The target is a DUF2116 family Zn-ribbon domain-containing protein from Flavobacteriia.

Target sequence: MSSICKNCGTVIRGRVDKKYCDDSCRSSYHNNKYGDVTRTMRSTHRLLRRNWKILSHYYNNGATEVSYGLLHSEGFIPEYVTGVIVNESTVKYRCYEYTFEIDNEGCIHIDAGYEGY

Starting nanobody, numbered sequentially along the chain: QVQLQESGGGLVMTGGSLRLSCAVSGRTDSIKNVAWFRQAPGKEREFVSGMLLIYGVTYSADSVKDRFTISRDKTKNTVYLQMNSLKPEDTAVYYCAAKDWLNTRSINKPEGYSYWGQGTQVTVSS

Structure prediction before any mutation:
Amino acid sequence: MSSICKNCGTVIRGRVDKKYCDDSCRSSYHNNKYGDVTRTMRSTHRLLRRNWKILSHYYNNGATEVSYGLLHSEGFIPEYVTGVIVNESTVKYRCYEYTFEIDNEGCIHIDAGYEGY
Amino acid sequence: QVQLQESGGGLVMTGGSLRLSCAVSGRTDSIKNVAWFRQAPGKEREFVSGMLLIYGVTYSADSVKDRFTISRDKTKNTVYLQMNSLKPEDTAVYYCAAKDWLNTRSINKPEGYSYWGQGTQVTVSS
């Protein structure tokens, strides 16, 4: 009695309880099953880390008011944040220990600390 | 681009409820905030309630925050304003507004919003 590989669909020779041809087919099946989610998580983390590095650089060098255009040119994407603080009149975004606002002239105002949670 | 269509206004007794709808169409993927404003006769347009669409975070004027609730149906591209415990001072034309730019300040000011509906009348009688 023979079985069919879950990954490639080939007839498996040998014991009837085998589900895969070999370890390679088993790994490919599981990687395909979860690969899309894993890629999304890695991409999101990369963007969050980039935003963090940019905010950290400007804040720690004392440039706490910086044009959005400049930050965007360095790869800053303000939609990738770890938190949002909102009241009636303003939205404040959080990227780990940094917070930022964008004024009507397109300047980003950077602050630091975990206050406002 | 972006078109906004309000509906659901009408006449209601004090203490009653209404639900306003704002259908958003066109290039909706660029919209960052949707908000409700209102204008009573002889007064300036004032902020009521808004939503930051990417996160579903809501913000409301103090005068209505315990009576009005803003919500969204993503599948219909529609934003709602549920108005409860209505008072005569809530009588106004209600406008839906949307903005597509990144500013995070003055989200309660009409000047920050680029797209406007035609308005829907809400009248609260004694």
């Amino acid at each position: 009695m023979s079985s069919i590989c879950k990954n490639c669909g080939t007839v498996i020779r040998g014991r009837v309880d085998k589900k895969y041809c070999d370890d390679s087919c088993r790994s490919s099946y599981h990687n395909n099953k979860y690969g899309d989610v894993t890629r999304t998580m890695r991409s999101t983390h990369r963007l969050l880390r980039r935003n963090w590095k940019i905010l950290s650089h400007y804040y720690n060098n004392g440039a706490t008011e910086v044009s959005y255009g400049l930050l965007h040119s360095e790869g800053f994407i303000p939609e990738y944040v770890t938190g949002v603080i909102v009241n009636e009149s303003t939205v404040k975004y959080r990227c780990y220990e940094y917070t930022f606002e964008i004024d009507n002239e397109g300047c980003i105002h950077i602050d630091a600390g975990y206050e406002g949670y | 681009q972006v078109q906004l269509q309000e509906s659901g206004g009408g006449l209601v007794m004090t203490g009653g409820s209404l639900r306003l709808s704002c259908a958003v169409s066109g290039r909706t993927d660029s919209i960052k905030n949707v908000a409700w404003f209102r204008q009573a006769p002889g007064k300036e347009r004032e902020f009521v309630s808004g939503m930051l669409l990417i996160y579903g975070v809501t913000y409301s004027a103090d005068s209505v925050k315990d009576r009005f609730t803003i919500s969204r149906d993503k599948t219909k591209n529609t934003v709602y304003l549920q108005m409860n415990s209505l008072k005569p001072e809530d009588t106004a034309v209600y406008y839906c507004a949307a903005k597509d730019w990144l500013n995070t300040r003055s989200i309660n000011k009409p000047e920050g919003y680029s797209y406007w509906g035609q308005g829907t009348q809400v009248t609260v009688s004694s």

Every structure and outcome here comes from computer prediction, not from an assay.

The first step is K32N/S106T, and the predicted interaction with the target suffers. In the starting binder, Lys32 of CDR1 forms a salt bridge with target Glu79, while Ser106 of CDR3 pairs its backbone with target Ser89. Asparagine gives up the charge, and threonine adds a branch beside that pairing. Either could matter, but the variant has no reliable pose to inspect.

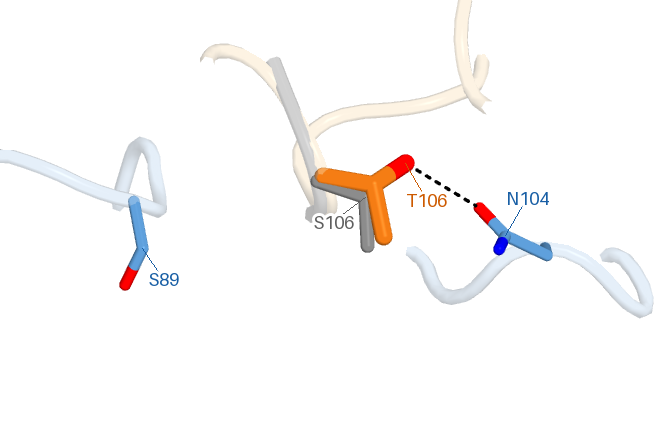
S106T near target Ser89 and Asn104, with the old side chain gray, the new one orange and target residues blue. Dashes in these pictures mark polar contacts in a single prediction; the discussion ignores those that don't recur across predictions.

Next comes T104N/R105Q, and the prediction, in short, is much worse. Binder Thr104 hydrogen-bonds to the backbones of target Val91 and Ile102 and packs against both, as well as Tyr93. Its neighbor Arg105 forms a salt bridge with target Glu101. The variant cannot be placed with confidence, perhaps because asparagine fits poorly and glutamine lacks the charge.

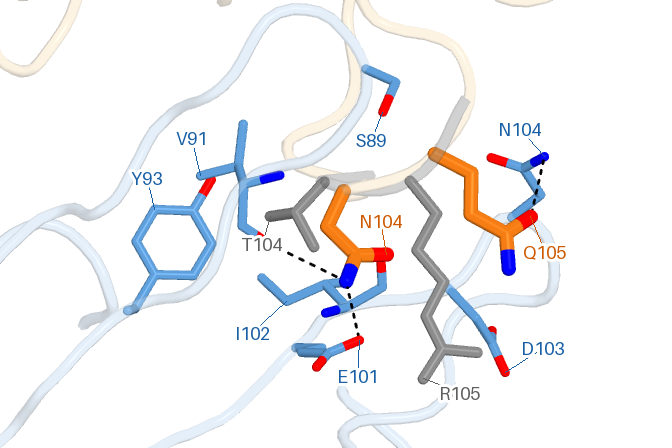
T104N/R105Q with target residues including Val91, Glu101 and Ile102.

With the starting design still the baseline, L52W/Y59N sharply lowers predicted affinity. Both positions lie in CDR2, where Leu52 rests on target Tyr93 and Tyr59 on target Val86. No dependable complex emerges. Tryptophan may be too bulky for the first site, and asparagine too small and polar for the second.

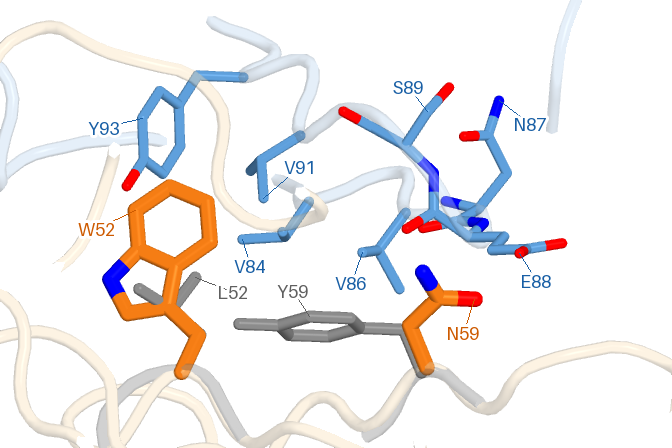
L52W/Y59N overlaid on the earlier pose, near target Val86 and Tyr93.

If the binder takes on L52I/I107E, its engagement will likely be severely impaired. Ile107 of CDR3 lies along target residues Glu88 to Val91, so a glutamate there would bring negative charge to a partly greasy, already acidic spot. That is a plausible cause, but the pose is uncertain, and reshaping Leu52 could also contribute.

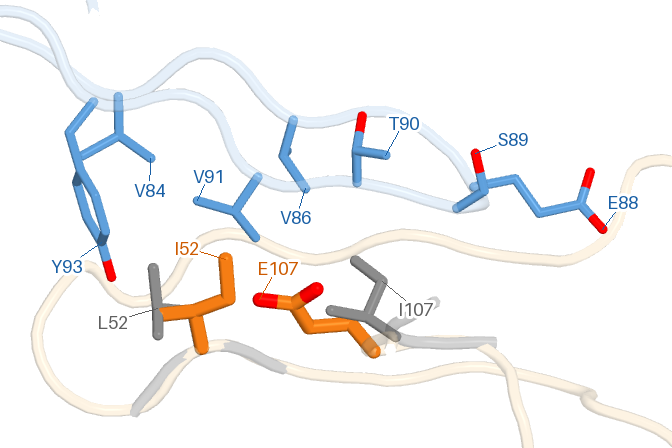
L52I/I107E overlaid on the earlier pose, near target Glu88, Val91 and Tyr93.

With K32E, the modelled interaction suffers badly, and no convincing pose remains. This lone substitution reverses the charge facing target Glu79, presumably turning attraction into repulsion. Together with the first step, it suggests that binder position 32 should stay positive.

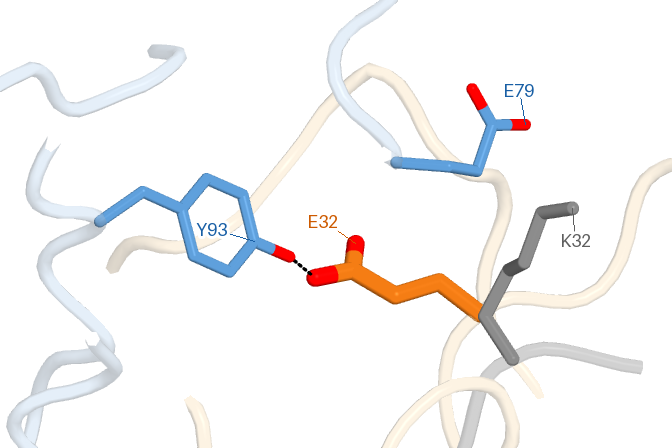
K32E with target Glu79 and Tyr93.

In a word, the forecast for V57P/N103Y is worse. Val57 of CDR2 packs against target Val86, and Asn103 of CDR3 hydrogen-bonds to target Asn104. Proline constrains the backbone and tyrosine replaces a compact amide with a large ring, but without a trustworthy pose their effects cannot be separated.

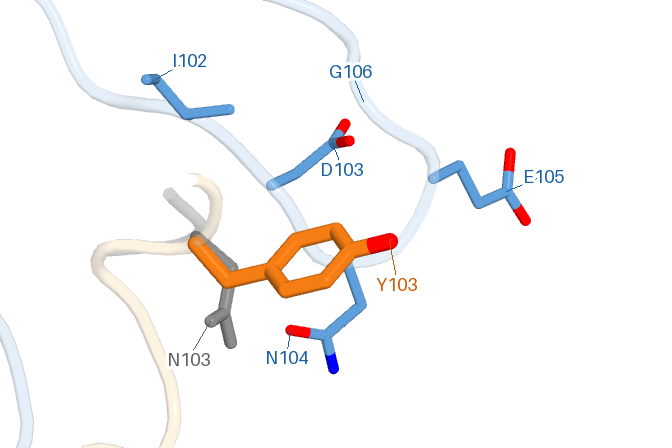
N103Y beside target Ile102, Asp103 and Asn104.

Against the starting design, I54R raises predicted affinity. Ile54 of CDR2 only packs against target Glu79, whereas arginine keeps that contact and adds a hydrogen bond to the Glu79 backbone. A long, positive hydrogen-bond donor seems well suited to this acidic loop. Meanwhile, binder Leu52 shifts from target Tyr93 to Val91, and Ile107 loses contact with target Glu88. This variant becomes the working design.

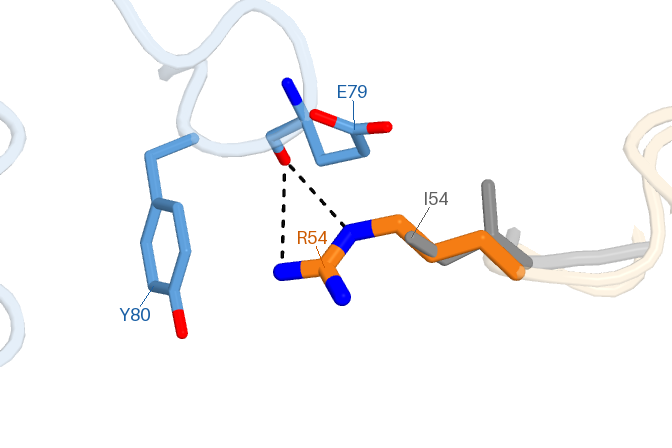
I54R with target Glu79 and Tyr80.

Adding L52M/I107K is expected to impair engagement greatly. Leu52 and Ile107 now both touch target Val91, and the substitutions replace their branched side chains with flexible ones, one of them charged. Poorer packing around that valine is a reasonable guess, though the variant finds no settled position.

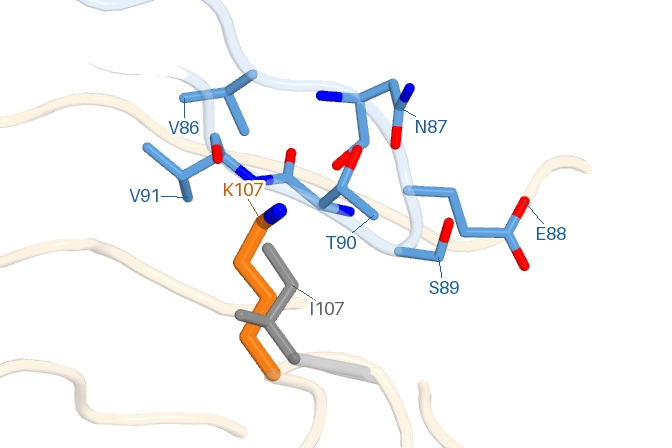
I107K overlaid on the earlier pose, beside target Val86 through Val91.

The computed interaction between the target and the R54N/V57L variant suffers. The shorter Asn54 only grazes target Glu79, losing arginine's hydrogen bond. Leu57 packs against target Val84 instead of Val86, and binder Leu102 leaves target Tyr68. The lost bond fits the previous gain from arginine, but the other changes may share the blame.

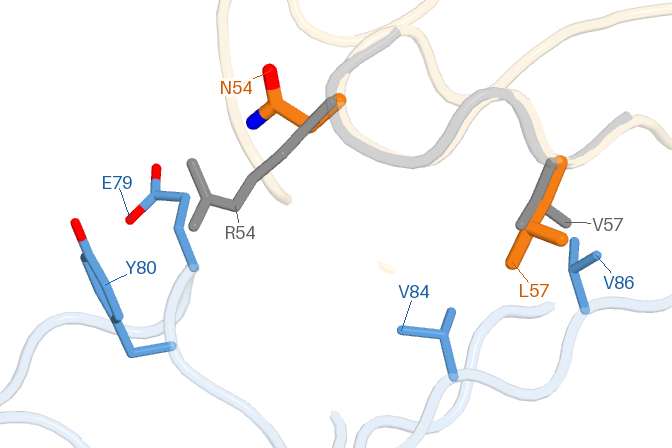
R54N/V57L with target Glu79, Tyr80, Val84 and Val86.

The prediction for L102M can be summed up as neutral. In CDR3, Leu102 touches target Tyr68, while methionine reaches Pro78, Glu79 and Tyr93 instead. Binder Trp101 takes over Tyr68 and lets go of target Asn104. The packing appears to be redistributed with no net benefit, and the working design keeps leucine.

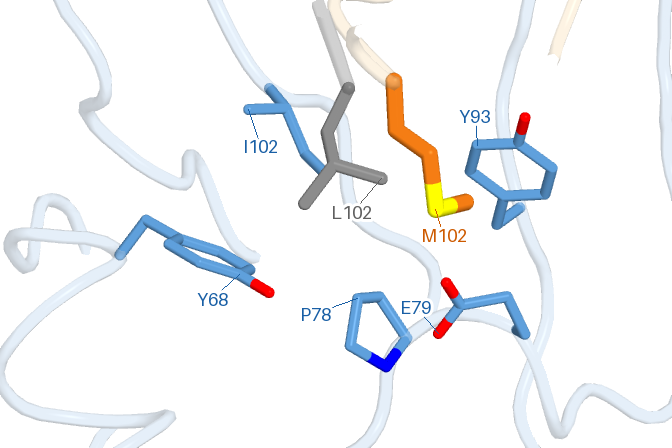
L102M among target Tyr68, Pro78, Glu79, Tyr93 and Ile102.

Relative to the working design, Y55F/T104S raises predicted affinity. Phe55 in CDR2 retains tyrosine's packing against target Val81, Val84 and Tyr93, but loses the hydrogen bond to the Glu79 backbone. Ser104 preserves threonine's hydrogen bonds to target Val91 and Ile102, trading contact with Tyr93 for Glu101. Binder Leu102 also moves from target Tyr68 to Glu79.

These contacts do not clearly explain the gain or say which substitution earns it, though they suggest that the hydroxyl at 55 and the methyl at 104 are dispensable. Both substitutions are carried forward.

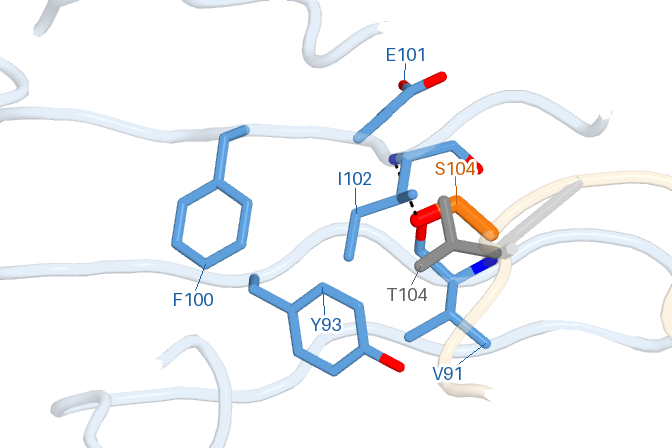
T104S with target residues including Val91, Glu101 and Ile102.

If the binder acquires N33R/Y59W, its engagement will likely be enhanced. Position 33 in CDR1 makes no lasting target contact as either residue. Trp59 covers target Val86 and Glu88, as tyrosine does by this stage, but with a broader ring. Binder Phe55 gains contact with target Glu79, Val57 gains Val84, and Asn108 forms a hydrogen bond to the Glu88 backbone, while framework Phe47 loses Glu88.

The larger ring may seat the loops better, although Arg33 could help by adding positive charge opposite an acidic surface. Both join the working design.

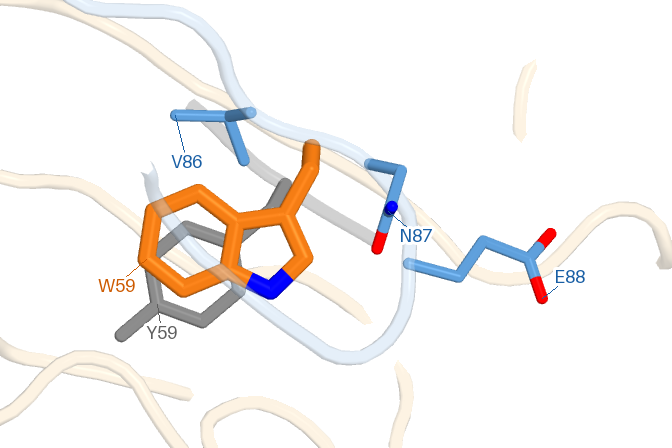
Y59W with target Val86, Asn87 and Glu88.

With L52R, the predicted interaction suffers heavily, leaving no credible pose. Leu52 packs against target Val91, a hydrophobic neighbor that probably cannot accommodate a long, charged side chain. Arginine helps at binder position 54, but an acidic target evidently does not welcome it everywhere.

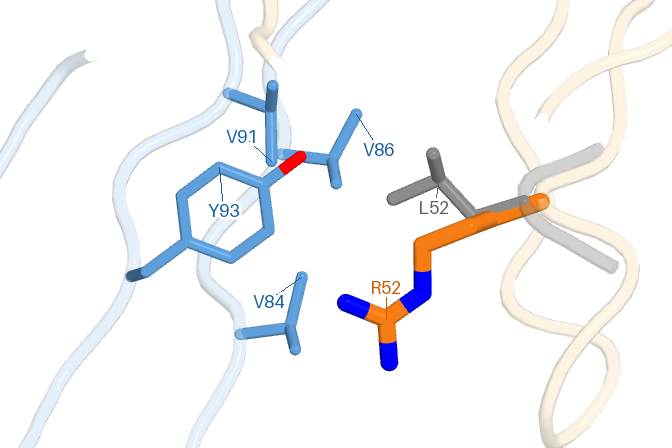
L52R overlaid on the earlier pose, near target Val84, Val86, Val91 and Tyr93.

For S104G/R105D, the one-word prediction is worse. Gly104 keeps the backbone pairing with target Val91 and Ile102, but loses serine's packing and side-chain hydrogen bonds. Asp105 still touches target Asp103, yet puts a negative charge beside Glu101 where there was a salt bridge. Both losses plausibly count, and a new contact between binder Asn103 and target Ile102 does not make up for them.

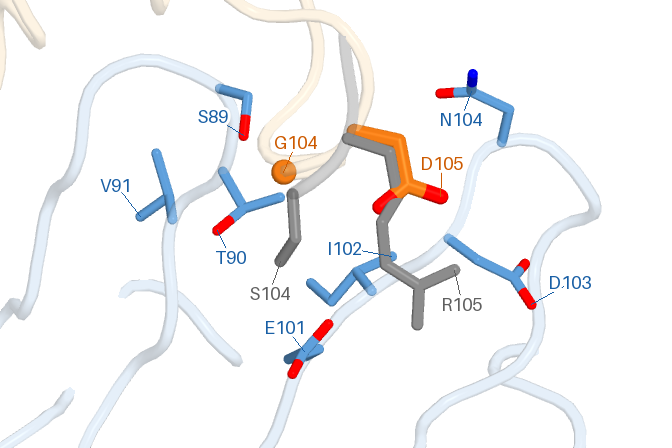
S104G/R105D with target residues including Val91, Glu101, Ile102 and Asp103.

Taking the working design as the baseline, S104F/I107T greatly lowers predicted affinity. Phenylalanine removes the hydroxyl and may crowd the space between target Val91 and Ile102. Threonine offers less hydrophobic surface than Ile107 to the target's Glu88 to Val91 stretch. With the pose unresolved, both explanations remain tentative.

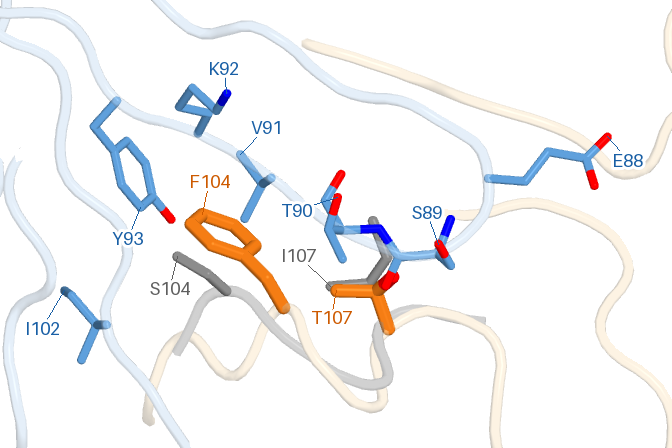
S104F/I107T overlaid on the earlier pose, near target Glu88, Val91 and Ile102.

With W59E, engagement is expected to be strongly impaired, and the binder has no well-defined placement. The substitution removes the ring covering target Val86 and brings an acid toward target Glu88. Lost packing and repulsion probably combine, consistent with the poor result for the earlier variant carrying Asn59.

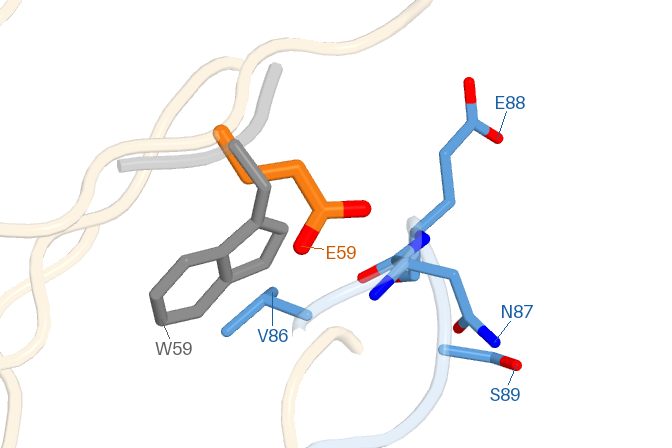
W59E overlaid on the earlier pose, beside target Val86 through Ser89.

The best design overall carries N33R/I54R/Y55F/Y59W/T104S. It has a confidently modelled interface and is predicted to bind far better than the start.

Final sequence: QVQLQESGGGLVMTGGSLRLSCAVSGRTDSIKRVAWFRQAPGKEREFVSGMLLRFGVTWSADSVKDRFTISRDKTKNTVYLQMNSLKPEDTAVYYCAAKDWLNSRSINKPEGYSYWGQGTQVTVSS

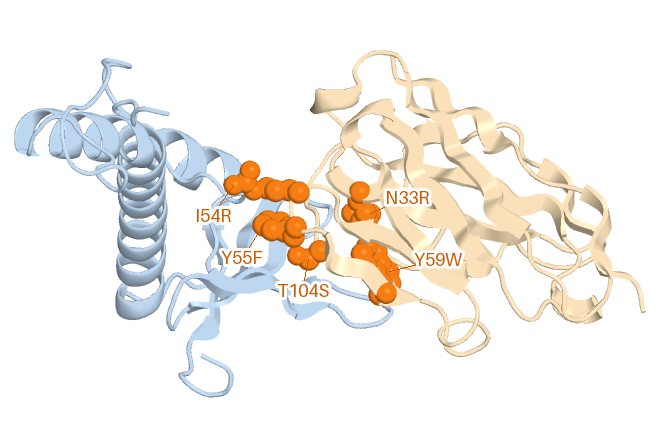
The final complex, with the target pale blue, the binder pale orange and side chains that differ from the start as orange spheres.

Against this target, the predictions favor positive side chains placed at specific acidic sites: binder Lys32 and Arg54 at target Glu79, and Arg105 at target Glu101. They also favor hydrophobic cover for target Val81, Val84, Val86, Val91 and Tyr93, supplied by binder Leu52, Phe55, Val57 and Ile107, with a large aromatic at 59.

In CDR3, the preferred designs keep backbone hydrogen bonds from binder positions 104, 106 and 107 to target Ser89, Val91 and Ile102. A small hydroxyl-bearing residue suits 104, while 102 accepts leucine or methionine.

The predictions argue against acids at binder positions 32 and 59 and arginine at 52. Less certainly, because these substitutions are only tested in pairs, they also disfavor other replacements for Leu52, bulk or glycine at 104, loss of the positive charge at 105, and polar or charged residues at 107.